Mutations in a minibinder against a DUF3846 domain-containing protein from Gemmiger

Target sequence: MNQNEEIRVLYVQPGKYPEEIKIPNTLETFQKYVCGSIESVRLDRDAYIICNDEGKLLPLPPNRLYGPTDFFAGPFLICGDGGEDLISLTDSQITKLQNMRKNITHP

Starting binder sequence: MLERLRDLERRVRESGGGDLSPYVAEARRIAAEIGREFGKRDQHNVNYWLERVEDKEDVEAAIRNAILIVRMRTQ

Backbone model:
Amino acid sequence: MNQNEEIRVLYVQPGKYPEEIKIPNTLETFQKYVCGSIESVRLDRDAYIICNDEGKLLPLPPNRLYGPTDFFAGPFLICGDGGEDLISLTDSQITKLQNMRKNITHP
Amino acid sequence: MLERLRDLERRVRESGGGDLSPYVAEARRIAAEIGREFGKRDQHNVNYWLERVEDKEDVEAAIRNAILIVRMRTQ
């Protein structure tokens, strides 16, 4: 990506409350926060989870459940859906998603 | 496959919202191609949402999800 502008996202670490951070909207930054290669998983109509695509193969701690049979391993990010790119979460999104504590519920 | 997805999204956006099943079927075929090229997990992530669409906006969001997956794998 050619952009250095920062986006507001949620940083979800194992066992920790989701933290609002501002990070550069770059592949390198996303890989840094998830500790490896990235995968995108749609959360709802307006947001994505960016997580480690090898998370279950690496020695990363379990983080949050994803539906009844799956889970995310290691830290992940929640980002806004800008169409073909990721964007900042809105204040409303951040408030809603920070109240999510244990499980990510499929819509 | 990006151009097919972009065209499909446009056609859904421009539709009157009637029968969405042909669009979902086309999206599922592209998801199968995604699975062959990038792996079953990417196909699953696209199909999961396609199986749960209720309206036009849901179908559009599922297609945008596929677009993002393809862009991330090819960038």
């Amino acid at each position: 990506m050619n952009q250095n502008e920062e986006i507001r996202v949620l940083y979800v670490q194992p066992g920790k409350y989701p933290e609002e951070i501002k990070i550069p909207n770059t592949l390198e930054t996303f890989q840094k926060y998830v500790c490896g290669s990235i995968e995108s998983v749609r959360l709802d109509r307006d947001a994505y989870i960016i997580c480690n695509d090898e998370g279950k193969l690496l020695p990363l701690p379990p983080n949050r459940l994803y539906g009844p049979t799956d889970f995310f391993a290691g830290p992940f990010l929640i980002c806004g859906d800008g169409g073909e790119d990721l964007i900042s979460l809105t204040d409303s999104q951040i408030t809603k998603l920070q109240n999510m504590r244990k499980n990510i519920t499929h819509p | 496959m990006l151009e097919r997805l972009r065209d499909l999204e446009r056609r859904v956006r421009e539709s009157g919202g009637g029968d969405l099943s042909p669009y979902v079927a086309e999206a599922r075929r592209i998801a199968a191609e995604i699975g062959r090229e990038f792996g079953k997990r990417d196909q699953h992530n696209v199909n999961y949402w396609l199986e749960r669409v209720e309206d036009k906006e849901d179908v559009e969001a599922a297609i945008r999800n596929a677009i993002l997956i393809v862009r991330m794998r090819t960038q």

All structures and binding changes described here were predicted by computation, and none was observed experimentally.

1. Predicted affinity for the target decreased following Y48F/W49F/D58E, with the starting design as the reference. Binder Tyr48 had hydrogen-bonded to target His106, Trp49 to the target Arg42 backbone, and Asp58 had formed a salt bridge with target Arg45. Phenylalanine lacks the polar groups for those hydrogen bonds, a possible cause, although the mutant could not be placed reliably on the target.

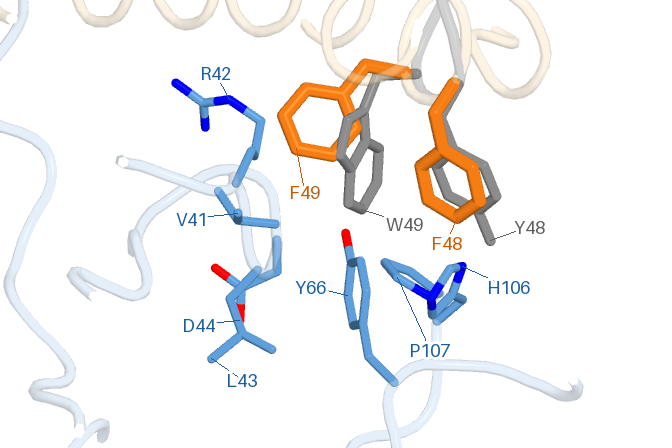
W49F and Y48F laid onto the reference pose, with old side chains in gray, new ones in orange, and target residues including Arg42, Asp44 and His106 in blue. These views use one predicted model apiece and draw its polar contacts as dashes; the text counts only contacts that most of the models share.

2. N45F/R64Y/I67P was predicted to make the binder stick less tightly. In the reference, binder Asn45 hydrogen-bonded to target Glu39, Arg64 paired with target Asp81, and Ile67 rested against target Glu84. The new binding geometry was uncertain, but lost polar pairings or distortion of helix 4 by proline could have contributed.

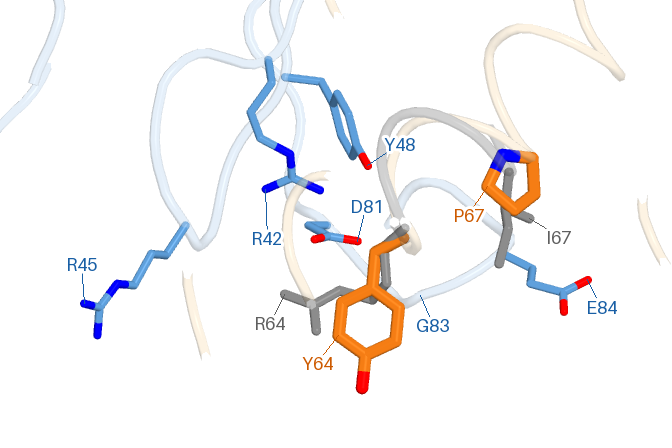
R64Y and I67P on the reference pose, near target Asp81, Gly83 and Glu84.

3. In the model, A32E appeared to leave the binder no better or worse at binding, and it was not kept. Neither alanine nor glutamate at this helix 2 position made lasting contact with the target.

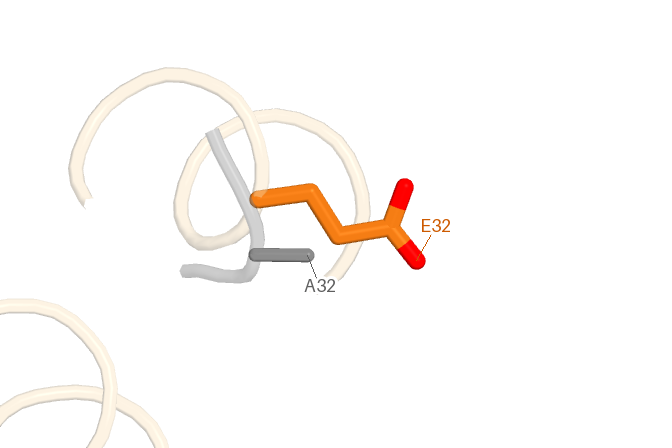
A32E, with no target residue close enough to be drawn.

4. Computed affinity fell below that of the reference following R41Q/R64H/L68G. Binder Arg41 and Arg64 had formed salt bridges with target Glu39 and Asp81, while Leu68 lay against target Ser40, Tyr48 and Leu86. No dependable complex emerged, so the loss of charge could not be separated from the loss of nonpolar bulk.

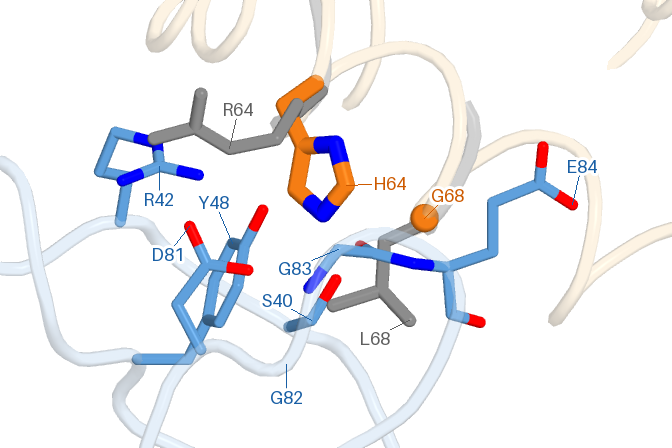
R64H and L68G on the reference pose, near target Ser40, Tyr48 and Asp81.

5. D42E/N65H made the modelled binder stick far more tightly, and this mutant became the reference. Like the original asparagine, binder His65 contacted target Tyr48, but it also met target Val41 and hydrogen-bonded to the side chain and backbone of target Ser40. Binder Asp42 had sat near the like-charged target Glu39, whereas Glu42 only grazed that strand. Better bonding to the strand and reduced repulsion were both plausible, and neither mutation was tested alone.

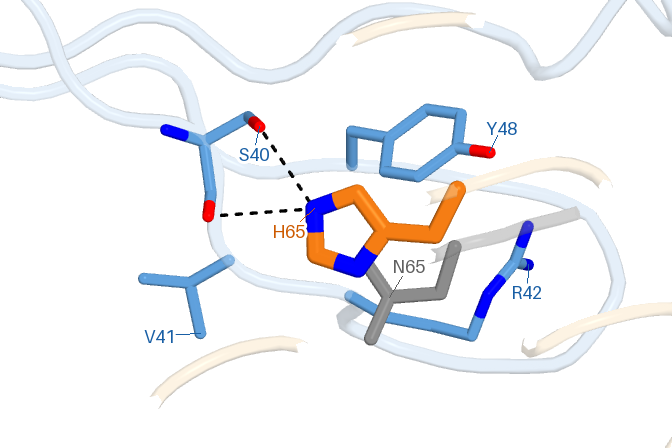
N65H with target Ser40, Val41, Arg42 and Tyr48.

6. In the model, R6V/L68P appeared to leave the binder much worse at binding. Binder Arg6 had formed a salt bridge with target Glu84, and Leu68 had nestled against target Tyr48, Asp85 and Leu86. The mutant's placement was unresolved, but valine cannot supply the charge, and proline probably disturbed helix 4.

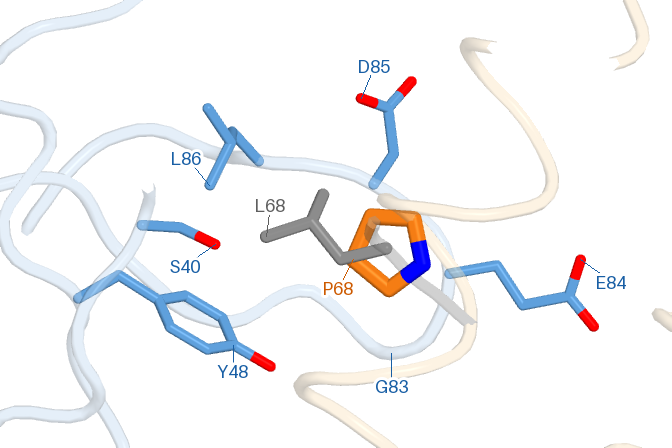
L68P on the reference pose, near target Tyr48, Asp85 and Leu86.

7. Predicted affinity was maintained following A62Q/L68N/R71H, and the reference stayed unchanged. Binder Gln62 hydrogen-bonded to target Arg42, which alanine had scarcely reached. Binder Asn68 kept leucine's contact with target Leu86 and took over the bond to the target Glu84 backbone from Arg71, while His71 bonded to target Asp85. New polar contacts may have offset the reduced nonpolar packing.

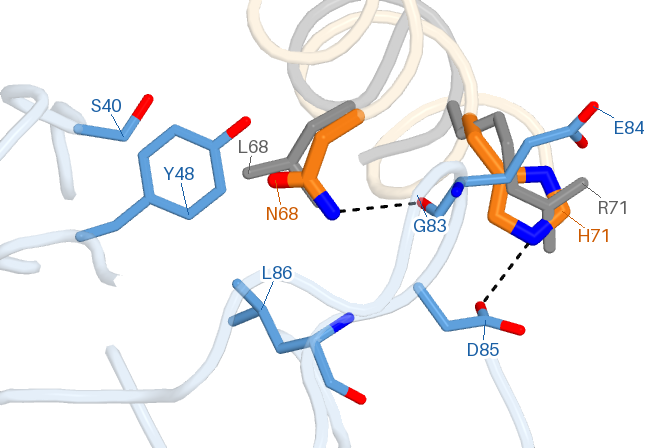
L68N and R71H with target Glu84, Asp85 and Leu86.

8. R41H/I67L/M72Q was predicted to loosen the binder's hold. Binder His41 still touched target Glu39 but lacked arginine's salt bridge, and Leu67 met target Glu84 as isoleucine had. Binder Gln72 traded methionine's contacts with target Phe30 and Ile38 for a hydrogen bond to target Ser40, whose side chain no longer bonded to binder His65. Either the missing charge or this exchange could have been responsible.

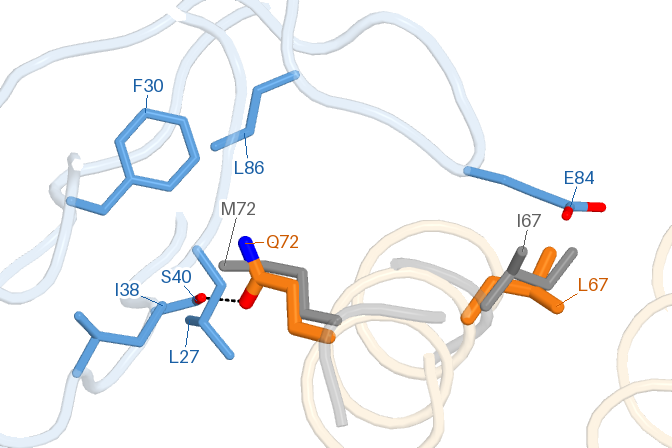
M72Q and I67L with target Phe30, Ile38, Ser40 and Glu84.

9. R41Y/E42Q/I69R appeared to leave the modelled binder far worse at binding. Binder Arg41 had paired with target Glu39, while Glu42 and Ile69 only brushed the target around Ser40. Removal of the salt bridge was one possible cause, but there was no trustworthy mutant complex to check.

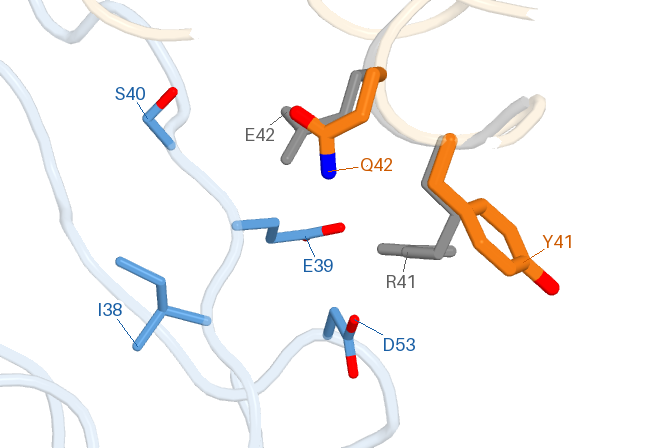
R41Y and E42Q on the reference pose, near target Glu39, Ser40 and Asp53.

10. Computed affinity dropped sharply following N45Q/R64I. Binder Asn45 had hydrogen-bonded to the target Ser40 backbone, and Arg64 had engaged target Asp81 and the target Arg45 backbone. Isoleucine cannot make those polar contacts and glutamine may have been too long, though the mutant's position remained uncertain.

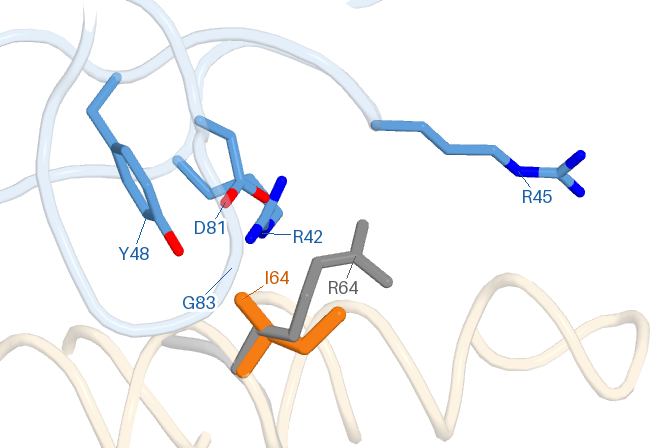
R64I on the reference pose, near target Arg42, Arg45 and Asp81.

11. Put simply, R6M/R41L/R64Y made the binder stick far less tightly in the prediction. The binder's arginines had formed salt bridges with target Glu84, Glu39 and Asp81, respectively. The uncharged replacements yielded no well-defined complex, consistent with a need for positive charge opposite these acidic residues.

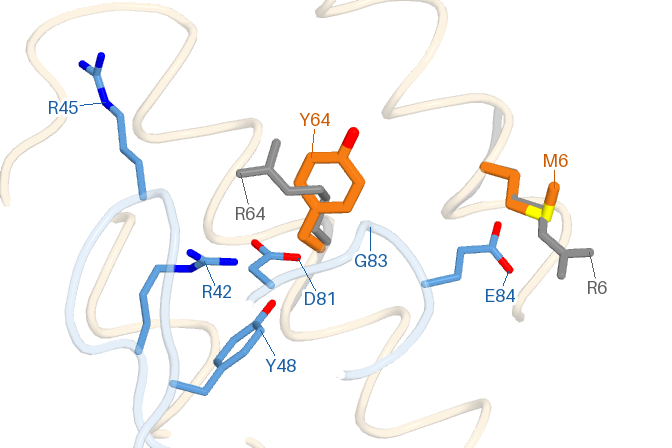
R64Y and R6M on the reference pose, near target Asp81, Gly83 and Glu84.

12. In the model, D58N appeared to leave the binder worse at binding. Binder Asp58 had formed a salt bridge with target Arg45, whereas Asn58 made only glancing contact. Because the side chains are similar in size, the charge probably mattered, and new hydrogen bonds from binder Glu42 and Asn45 did not compensate.

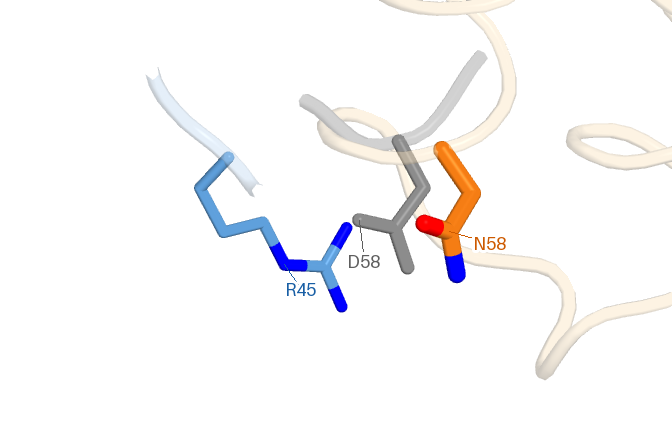
D58N beside target Arg45, with the old binder laid onto the new pose.

13. Predicted affinity increased following G39T, and this mutant became the reference. Gly39, in a binder loop, had made no persistent target contact, but threonine lay against target Glu39 and hydrogen-bonded to it. Binder Arg41 also gained a salt bridge with target Asp70 and contacts with target Val41 and Tyr66. These gains apparently outweighed losses elsewhere, including the bond from binder Asn45 to the target Ser40 backbone.

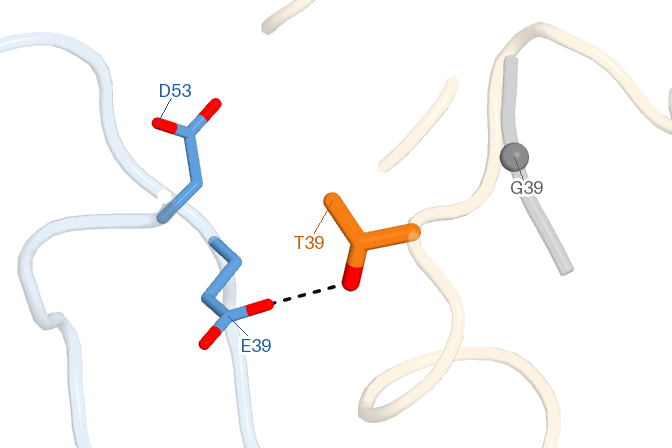
G39T beside target Glu39 and Asp53, with the old binder laid onto the new pose.

14. T39G/R41K/H65Y was predicted to make the binder stick much less tightly. Reverting binder Thr39 removed its bond to target Glu39. Binder Lys41 paired with target Glu39 and Asp53 but lacked arginine's contacts with target Val41, Tyr66, Asp70, Phe71 and Phe72. Binder Tyr65 kept histidine's contacts except the bond to the target Ser40 side chain. Any of these losses could have contributed.

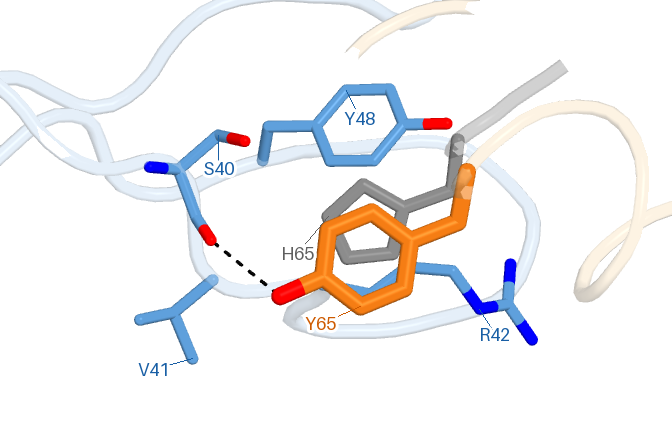
H65Y with target Ser40, Val41, Arg42 and Tyr48.

15. In the model, E42Y appeared to leave the binder far worse at binding. Binder Glu42 had rested on target Glu39 and hydrogen-bonded to the target Ser40 backbone, whereas tyrosine hardly reached either. Binder His65 also lost its bond to the Ser40 side chain, suggesting that the bulky ring fitted poorly along this target strand.

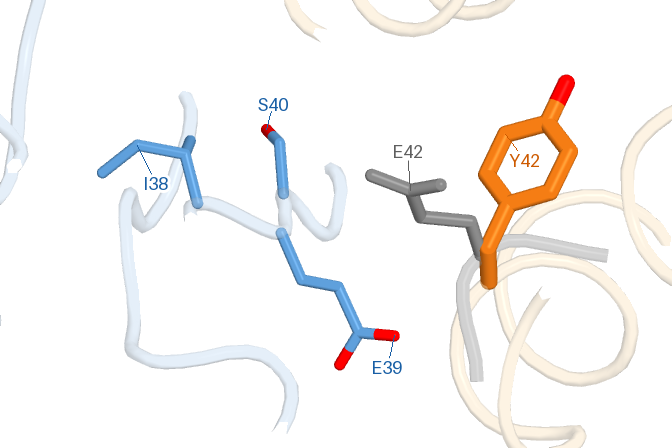
E42Y with target Ile38, Glu39 and Ser40.

16. Computed affinity stayed about level with the reference following M72Y, which was not carried forward. Binder Tyr72 retained methionine's contacts with target Phe30, Ile38 and Leu86 and also reached target Leu27. This nonpolar patch seemed to accommodate a ring without rewarding it.

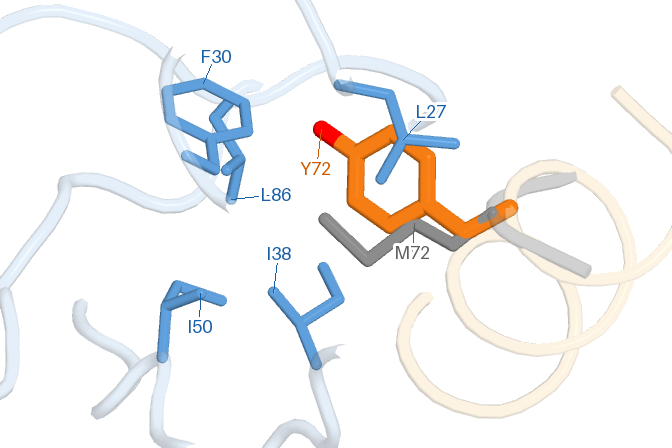
M72Y with target Leu27, Phe30, Ile38 and Leu86.

17. R64D made the modelled binder stick less tightly. Binder Asp64 still touched target Gly83 but lost arginine's salt bridge with target Asp81 and its bond to the target Arg45 backbone. Binder Arg6 and Arg71 also lost their packing against target Glu84. Arginine's contacts seemed to be worth more than relief of its repulsion with target Arg42.

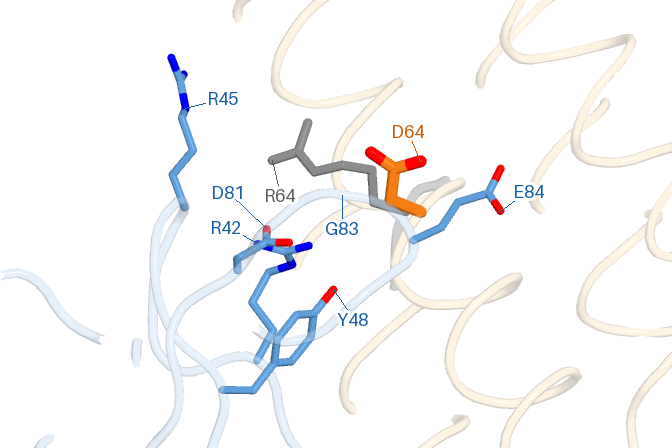
R64D with target Arg42, Arg45, Asp81 and Gly83.

18. In the model, P22E/M72I/T74S appeared to leave the binder better at binding, and this mutant became the reference. Binder positions 22 and 74 made no stable target contact before or after, and Ile72 touched only target Ile38, where methionine had also reached target Phe30 and Leu86. The contacts did not explain the gain. Removing proline might have stabilized helix 2, but that mutation was not isolated.

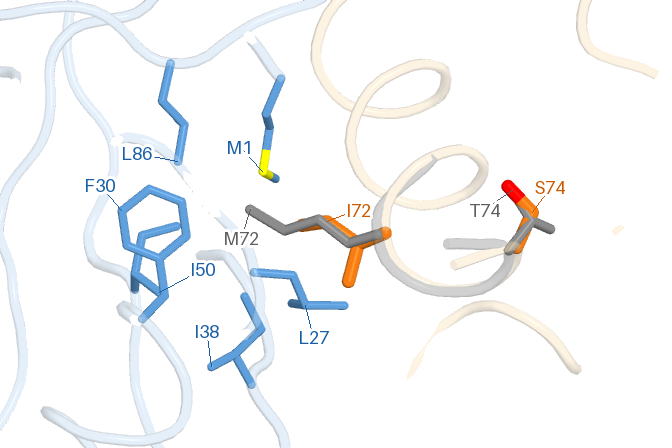
M72I and T74S with target Leu27, Phe30, Ile38 and Leu86.

The best design overall carried P22E/G39T/D42E/N65H/M72I/T74S. It had a confidently modelled interface and was predicted to bind far better than the starting design.

Final binder sequence: MLERLRDLERRVRESGGGDLSEYVAEARRIAAEIGREFTKREQHNVNYWLERVEDKEDVEAAIRHAILIVRIRSQ

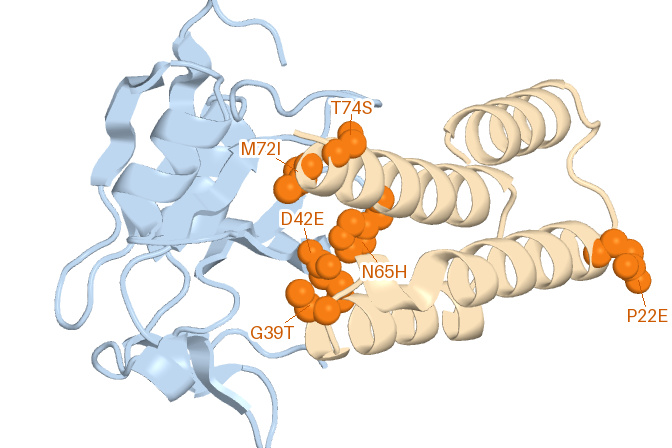
The whole final complex, with the target in pale blue, the binder in pale orange, and side chains that differ from the start as orange spheres.

The predictions favored a binder whose helices 3 and 4 hydrogen-bonded along the target strand from Glu39 to Arg42. Single mutations supported a small polar threonine at binder position 39 and glutamate over tyrosine at 42, while His65, which bonded to target Ser40, was favored jointly with Glu42. Binder Asn45 and Trp49 bonded to the same strand but were changed only in combinations.

Around this strand, the predictions favored complementary charges, with binder Asp58 opposite target Arg45 and binder Arg64 opposite target Asp81. Combined mutants also pointed to keeping binder Arg41 opposite target Glu39 and Asp70, and binder Arg6 opposite target Glu84. Binder position 72 accepted methionine, tyrosine or isoleucine beside target Ile38, and position 68 accepted leucine or, with accompanying mutations, asparagine beside target Leu86. Predicted binding was weaker in mutants that neutralized or reversed these charges, put an aromatic ring at position 42, or included proline or glycine substitutions in helix 4.